The starting design is a 66-residue minibinder that lays a four-stranded sheet against a copper chaperone from Flavobacteriaceae, or possibly one domain of that protein.

Target sequence: MKALLILFVLVYGSTSCQQKQEAITKIKLQYSSAMCKGYCDYTFIINKNFKKVIQTPGKAIPSPELKIKKDTIKLTKTDWQQINQSFILDSIRVLPKINGCPGCDDGSIGSLQIISEKDTISIKFEGPDPPNSIVPLIGLITKGTFTN

Starting binder sequence: RRRPVRRVRRRVRRRGRVITASYIENPQGPGWYAMVWVDGQFNVDPAPSEEEAKAMFERAIAAFLA

The two are predicted to dock like this:
Amino acid sequence: MKALLILFVLVYGSTSCQQKQEAITKIKLQYSSAMCKGYCDYTFIINKNFKKVIQTPGKAIPSPELKIKKDTIKLTKTDWQQINQSFILDSIRVLPKINGCPGCDDGSIGSLQIISEKDTISIKFEGPDPPNSIVPLIGLITKGTFTN
Amino acid sequence: RRRPVRRVRRRVRRRGRVITASYIENPQGPGWYAMVWVDGQFNVDPAPSEEEAKAMFERAIAAFLA
Repeated sequence: MKALLILFVLVYGSTSCQQKQEAITKIKLQYSSAMCKGYCDYTFIINKNFKKVIQTPGKAIPSPELKIKKDTIKLTKTDWQQINQSFILDSIRVLPKINGCPGCDDGSIGSLQIISEKDTISIKFEGPDPPNSIVPLIGLITKGTFTN
Repeated sequence: RRRPVRRVRRRVRRRGRVITASYIENPQGPGWYAMVWVDGQFNVDPAPSEEEAKAMFERAIAAFLA
């Protein structure tokens, strides 16, 4: 009986080390550009069921014929799994809140928000120059919206 | 074994237009990514190798300069 108690404690200690496997409830990716004509602002809202894409005309150069575009794309369970496998949450947690100089020289601002069961991670970055750890995630999120 | 150590990046300006292109090794597994920002659009494309990512990178810049 005493040997079983010692083994039981060791097993519990081992299993508590896997914090980076927590469930993700929502991911939000935004791009905005100050000096842009046409659709300049993009918002992607993703959960296990769908991806919403919101495209907004730029404010600095008026485009009166353009309306806000909203599209909802249904996600499969496999799609959601691929998205969750495209990043390591702890690698994003250690990033600074502001990466590089977003918005400098009239450049594009990127922002990423990841909401888990435990917390919300928010970062900003230069649109053309996302941190390496989020590149695969951005690729999956923006697929089909930005054409080549 | 080898860790991703850098992003290869180039920004090219021509006739009031700018392209920003880069490629990186996939930080979460095998493969590579090529990234191209041009004319208000940002494309992120996977590549199976560094050679293919570099080729995508160079084609994007060459097309911009043509």

The binder's Thr20, Met35, Trp37 and Phe42 gather around the target loop running from Gly127 to Pro131, while its Arg7 and Arg9 form salt bridges with Asp129 in that loop. Binder Ile24, Pro27, Tyr33 and Val44 lie along the target helix that follows, and binder Gln28 reaches target Ser86, Phe87 and Ile88. All structures and effects described here come from computation, with nothing measured by experiment. Each mutant is made from, and compared with, the best design so far, called the template.

Met35Arg changes a methionine in the binder's third strand that rests on target Pro130 and Val135. Predicted affinity falls sharply. The model cannot place this mutant reliably, so there are no new contacts to read. A likely cause is that the charged arginine lands on a nonpolar patch, where it would give up water with little in return.

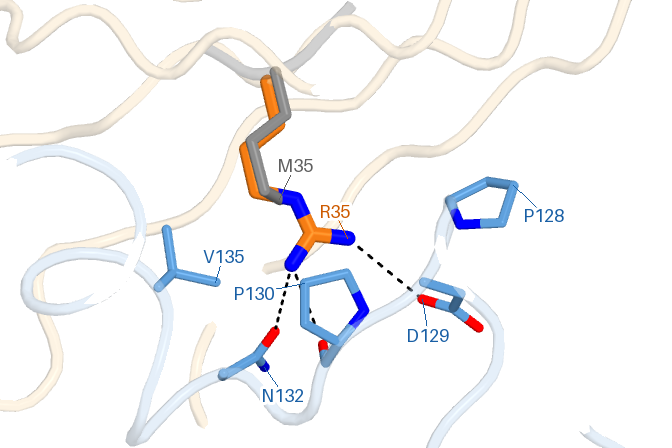
Met35Arg near target Pro130 and Val135, with the old side chain in gray, the new one in orange and target residues in blue. Each close-up shows one of several predicted models, with close polar atoms joined by dashes; the description keeps to bonds found in a majority of the models.

Arg7Gln + Met35Ile alters the same methionine together with a first-strand arginine, which pairs with target Asp129 and hydrogen-bonds to Asn132 and the Pro130 backbone. The mutant underperforms in silico. Gln7 keeps only the bond to Asn132, and Ile35 touches Val135 but no longer Pro130. The lost charge pair, the shorter reach of isoleucine, or both could be responsible.

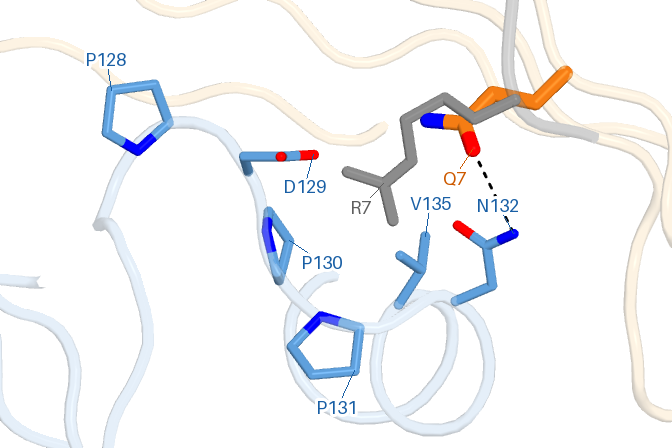
Arg7Gln beside target Asp129, Pro130 and Asn132.

Pro27Asn replaces a binder loop proline that sits against Ser133 and Pro136 of the target helix. By the model, this mutant is less likely to bind. Asn27 meets target Asn132 instead, and the neighbouring binder Gln28 leaves target Ser86 while gaining a hydrogen bond to the Ile88 backbone. The proline ring probably both supplied a nonpolar surface and held the loop in shape.

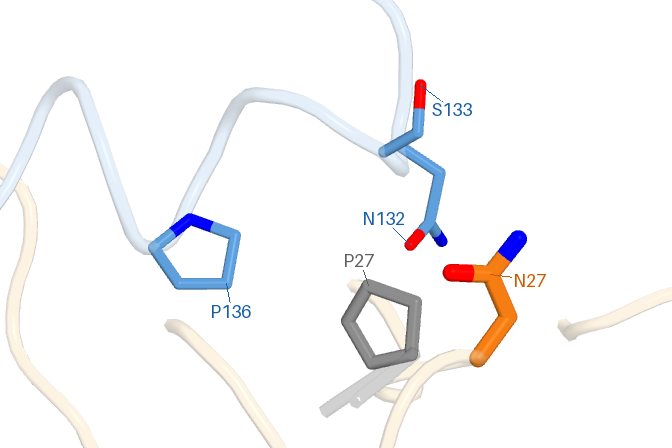
Pro27Asn with target Asn132, Ser133 and Pro136.

Trp37Ala removes a large third-strand ring that spans target Tyr31, Ser108, Gly127 and Pro128. Predicted affinity falls. Alanine reaches only Pro128, which suggests that its methyl group leaves too much of this site uncovered.

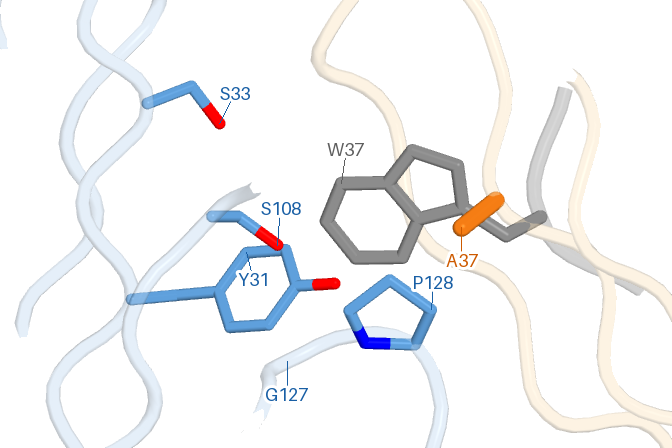
Trp37Ala among target Tyr31, Ser108, Gly127 and Pro128.

Ile24Met + Asn43Arg is again made from the starting design. Ile24, in the second strand, lies against target Asn132 and Val135, while Asn43, in the fourth, only grazes the target's tail at Phe146, Thr147 and Asn148. The mutant outperforms the template in silico, and both mutations are carried forward. Met24 keeps the same partners, and Arg43 settles against Thr147 and Asn148. Nearby, binder Gln41 gains a hydrogen bond to target Tyr42, and binder Val44 now reaches target Val135. The long arginine may engage the tail better and the flexible methionine may let the sheet sit closer, but their shares cannot be separated.

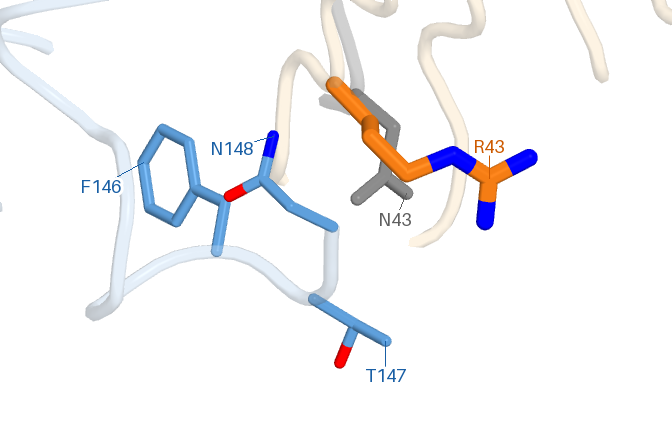
Asn43Arg alongside target Phe146, Thr147 and Asn148.

Val44Thr swaps a methyl group for a hydroxyl in a fourth-strand residue that touches target Val135 and Gly139. This mutant underperforms in silico. Thr44 retains Gly139 but loses Val135. Since the two side chains have nearly the same shape, the likely problem is a polar group facing a nonpolar stretch of helix.

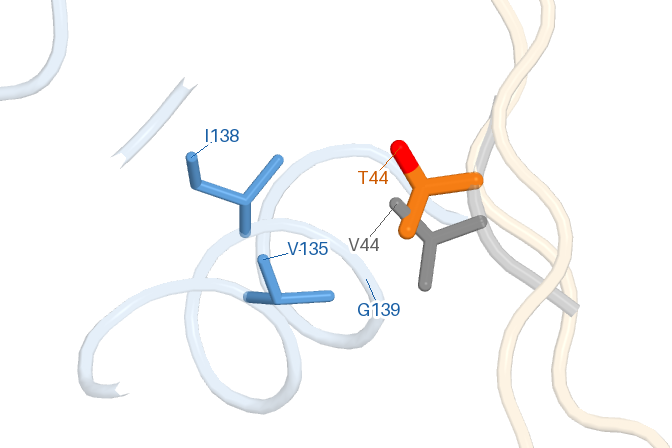
Val44Thr near target Val135, Ile138 and Gly139.

Met24Ser + Gly40Tyr shortens the methionine lying on target Asn132 and Val135, and adds a ring at a binder loop glycine that only brushes target Ser33 and Tyr42. The result is far less likely to bind, by the model. Ser24 hardly reaches Asn132, while Tyr40 contacts target Ser33 and Cys36 and hydrogen-bonds to the backbone of the target's Met35. Added contacts therefore need not mean a better design. The cost may lie in lost packing on the helix, in strain at a turn that suits glycine, or in both.

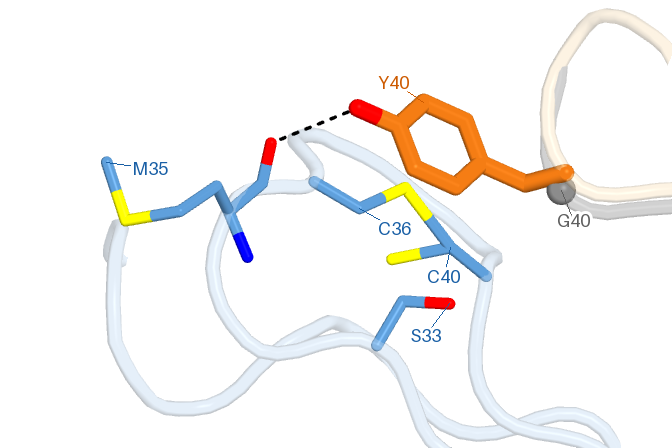
Gly40Tyr with target Ser33, Met35, Cys36 and Cys40.

Asp45Glu lengthens an acidic fourth-strand residue that has no lasting contact with the target. Predicted affinity is essentially unchanged, and the template keeps its aspartate. Glu45 finds no steady partner either, as might be expected when the same charge stays outside the interface.

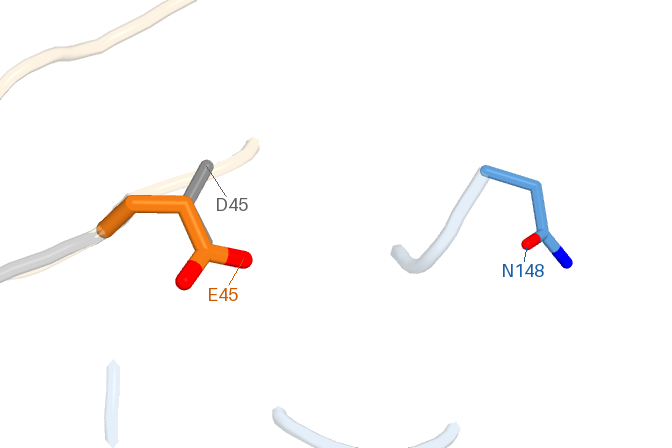
Asp45Glu shown with target Asn148.

Thr20Ala + Tyr33Asp changes two binder residues that rest on target prolines: Thr20 in the second strand on Pro128, and Tyr33 in the third on Pro136. In silico, the mutant underperforms by a wide margin. Each new side chain only skims its proline. Aromatic rings pack well against proline, whereas a short carboxylate prefers water, so Tyr33Asp is a plausible cause, though the effect of Thr20Ala is not separated from it.

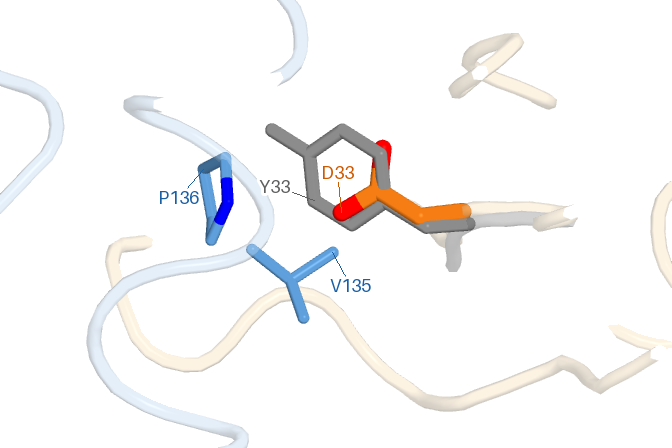
Tyr33Asp next to target Val135 and Pro136.

Arg2Lys exchanges one positive residue for another near the binder's amino terminus, where the arginine has only a glancing contact with target Ser91. The model finds this mutant about as likely to bind as the template, and it is not kept. Lys2 makes no persistent contact, suggesting that the brush with Ser91 contributes little.

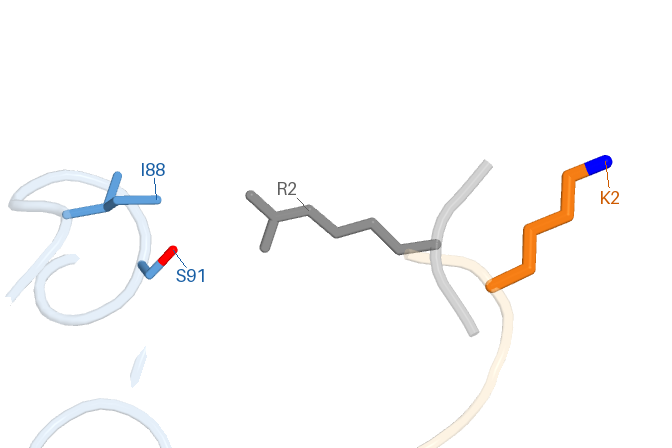
Arg2Lys in the vicinity of target Ile88 and Ser91.

Met24Glu + Val44Phe alters two binder residues that share target Val135, with Met24 also touching Asn132 and Val44 also touching Gly139. Predicted affinity falls steeply, and no trustworthy arrangement of the complex emerges. Glutamate would bring a charge up to a nonpolar valine, and phenylalanine may be too bulky where the helix comes close at Gly139. Either could disrupt the fit.

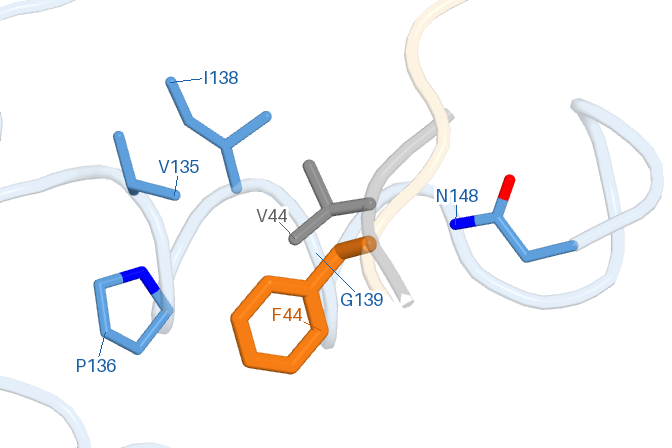
Val44Phe facing target Val135, Pro136, Ile138 and Gly139.

Phe42Arg + Asp45Arg puts two arginines in the fourth strand. Phe42 nestles among target Pro128, Pro130 and Ile138, whereas Asp45 has no regular partner. This mutant is much less likely to bind, by the model, which cannot settle on a position for it. Replacing a ring in a hydrophobic hollow with a charged group is the more probable cause, although the charge reversal at position 45 is not tested alone.

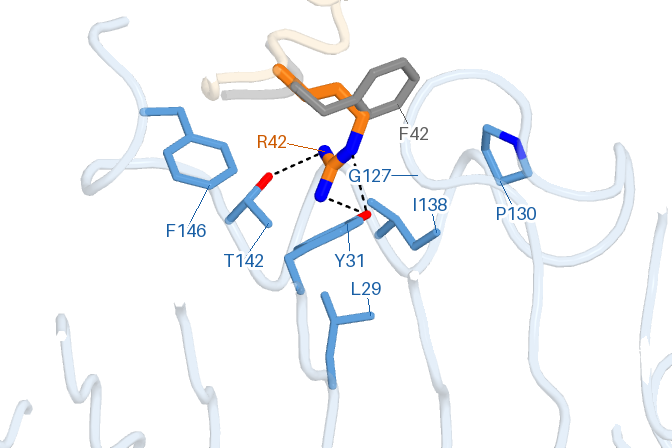
Phe42Arg amid target Tyr31, Pro130, Ile138 and Phe146.

Gln28Asn shortens a binder loop amide that, in the current template, lies against target Ser86 and Phe87. Predicted affinity holds about level, so Gln28 stays. Asn28 hydrogen-bonds to the Ser86 backbone and leans on Ile88, apparently trading one set of contacts for another of similar worth.

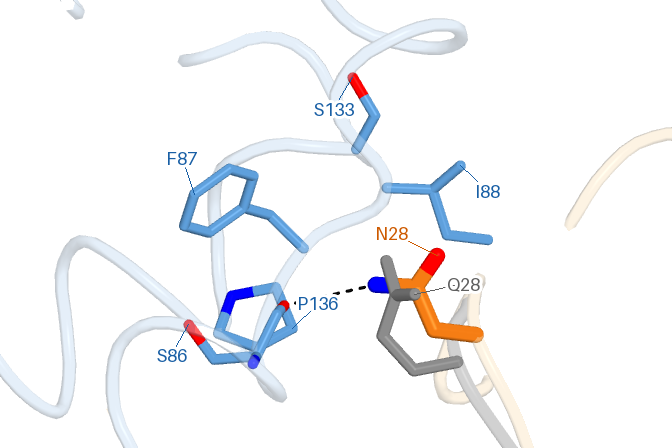
Gln28Asn beside target Ser86, Phe87 and Ile88.

Trp37Phe puts a smaller aromatic ring in place of the tryptophan that covers target Tyr31, Ser108, Gly127 and Pro128. Predicted affinity rises, and this mutant becomes the template. Phe37 touches the same residues, so the contacts alone do not explain the gain. Perhaps the more compact ring fits with less crowding.

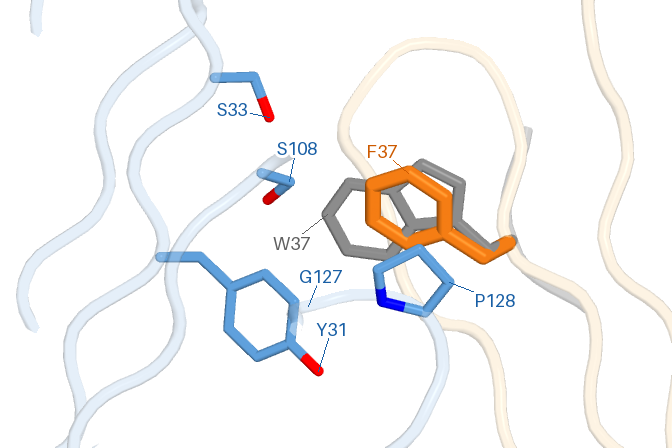
Trp37Phe with target Tyr31, Ser108, Gly127 and Pro128.

Phe37Val replaces that phenylalanine, seated on target Tyr31, Ser108, Gly127 and Pro128, with a small branched side chain. The mutant greatly underperforms in silico. Val37 reaches only Pro128, and its neighbours shift. Binder Phe42 leaves target Pro128 and Pro130 for Thr142, binder Met35 moves from target Val135 to Pro130, and binder Tyr33 picks up Val135. Together with the alanine result, this suggests that being nonpolar is not enough here, and that a flat ring is needed to span the site.

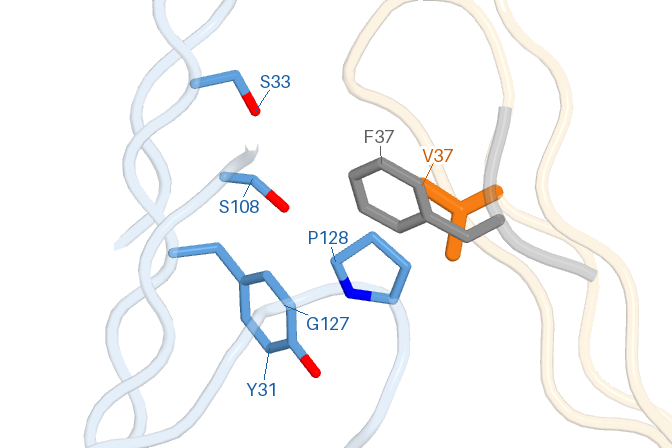
Phe37Val near target Tyr31, Ser108, Gly127 and Pro128.

Arg2Pro changes the arginine near the binder's amino terminus, which has no stable target contact in this template. The two designs perform alike in silico, and Arg2 is retained. Pro2 does not engage the target either, so neither charge nor backbone freedom seems to matter much at this position.

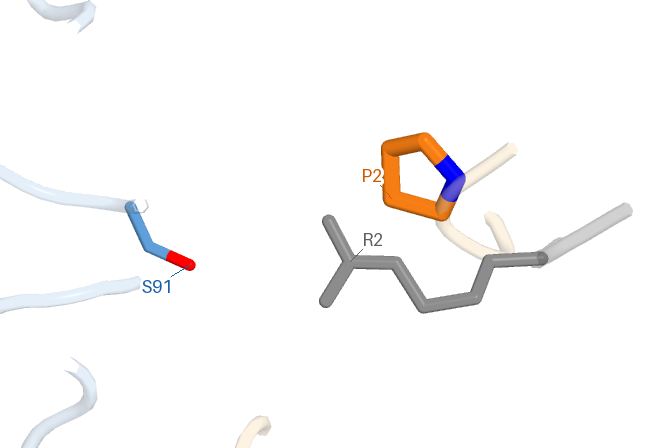
Arg2Pro shown with target Ser91.

Gln41Arg replaces a fourth-strand glutamine that rests on target Phe146 and hydrogen-bonds to target Tyr42 and the Thr147 backbone. Predicted affinity barely moves, leaving Gln41 in the template. Arg41 loses the hydrogen bonds but lies against the rings of Tyr42 and Phe146. That packing may compensate, or the bonds may be worth little because water competes for them.

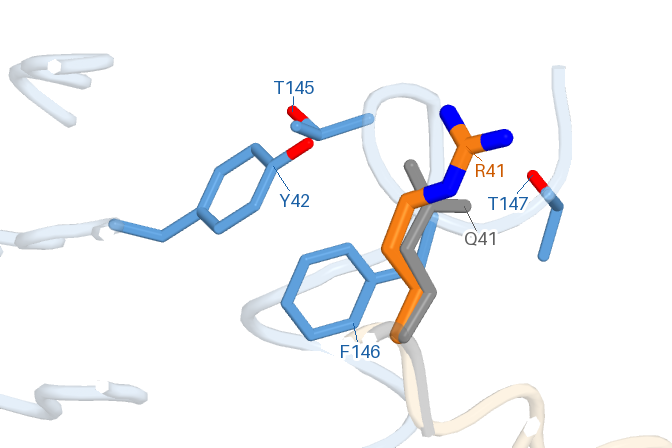
Gln41Arg alongside target Tyr42, Phe146 and Thr147.

Pro4Arg adds a positive charge in the binder's amino-terminal loop, at a proline with no sustained target contact. By the model, the mutant is about as likely to bind as before, and the template stands. Arg4 also stays clear of the target, which probably explains the indifference.

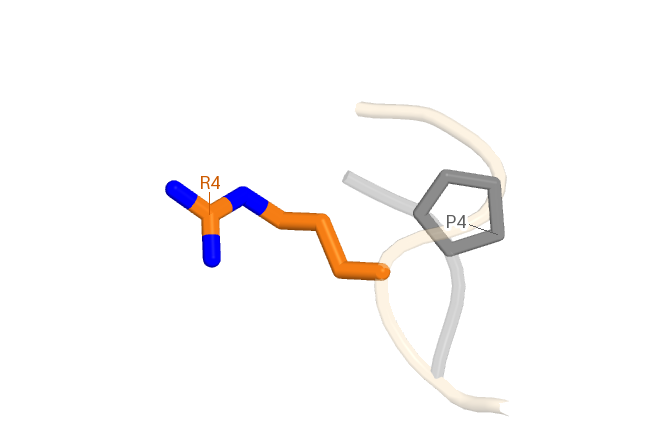
Pro4Arg, with no target residue close enough to be drawn.

The best design overall is the starting binder with Ile24Met + Trp37Phe + Asn43Arg. It far outperforms the start in silico, and its interface is predicted with confidence.

Final binder sequence: RRRPVRRVRRRVRRRGRVITASYMENPQGPGWYAMVFVDGQFRVDPAPSEEEAKAMFERAIAAFLA

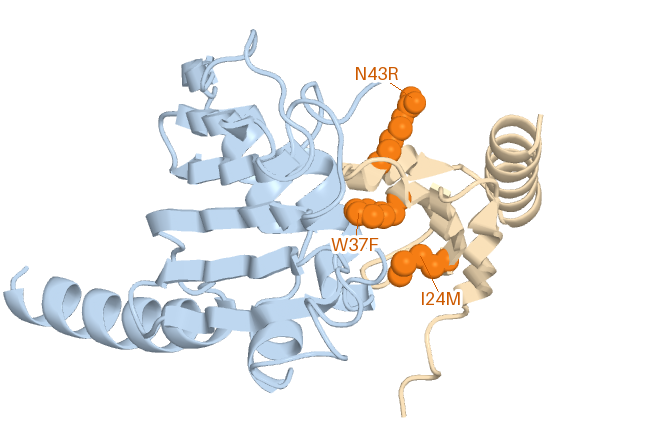
The whole final complex, with the target in pale blue, the binder in pale orange and the side chains from Ile24Met, Trp37Phe and Asn43Arg as orange spheres.

Against this target, the predictions favor a sheet with a largely nonpolar face covering the target's Pro128 and Pro130 and the helix surface from Val135 to Gly139. The clearest preferences come from single mutations in the binder. Position 37 does best with an aromatic ring, phenylalanine ahead of tryptophan. Methionine is favored over arginine at 35, valine over threonine at 44, and proline over asparagine at 27. Paired mutations suggest, less firmly, keeping the rings of Phe42 and Tyr33, a sizeable nonpolar side chain such as methionine at 24, and Thr20 and Gly40.

Around that face, the favored design places its charges where they have partners: binder Arg7 and Arg9 at target Asp129, and binder Arg43, which arrived together with Met24, along the target's tail. Binder positions 2, 4, 28 and 41 tolerate the substitutions tried without gaining from them, as does 45 when it stays acidic. The predictions argue against putting charged or polar groups into the nonpolar face, and against shrinking its side chains until they no longer reach across the target's loop and helix.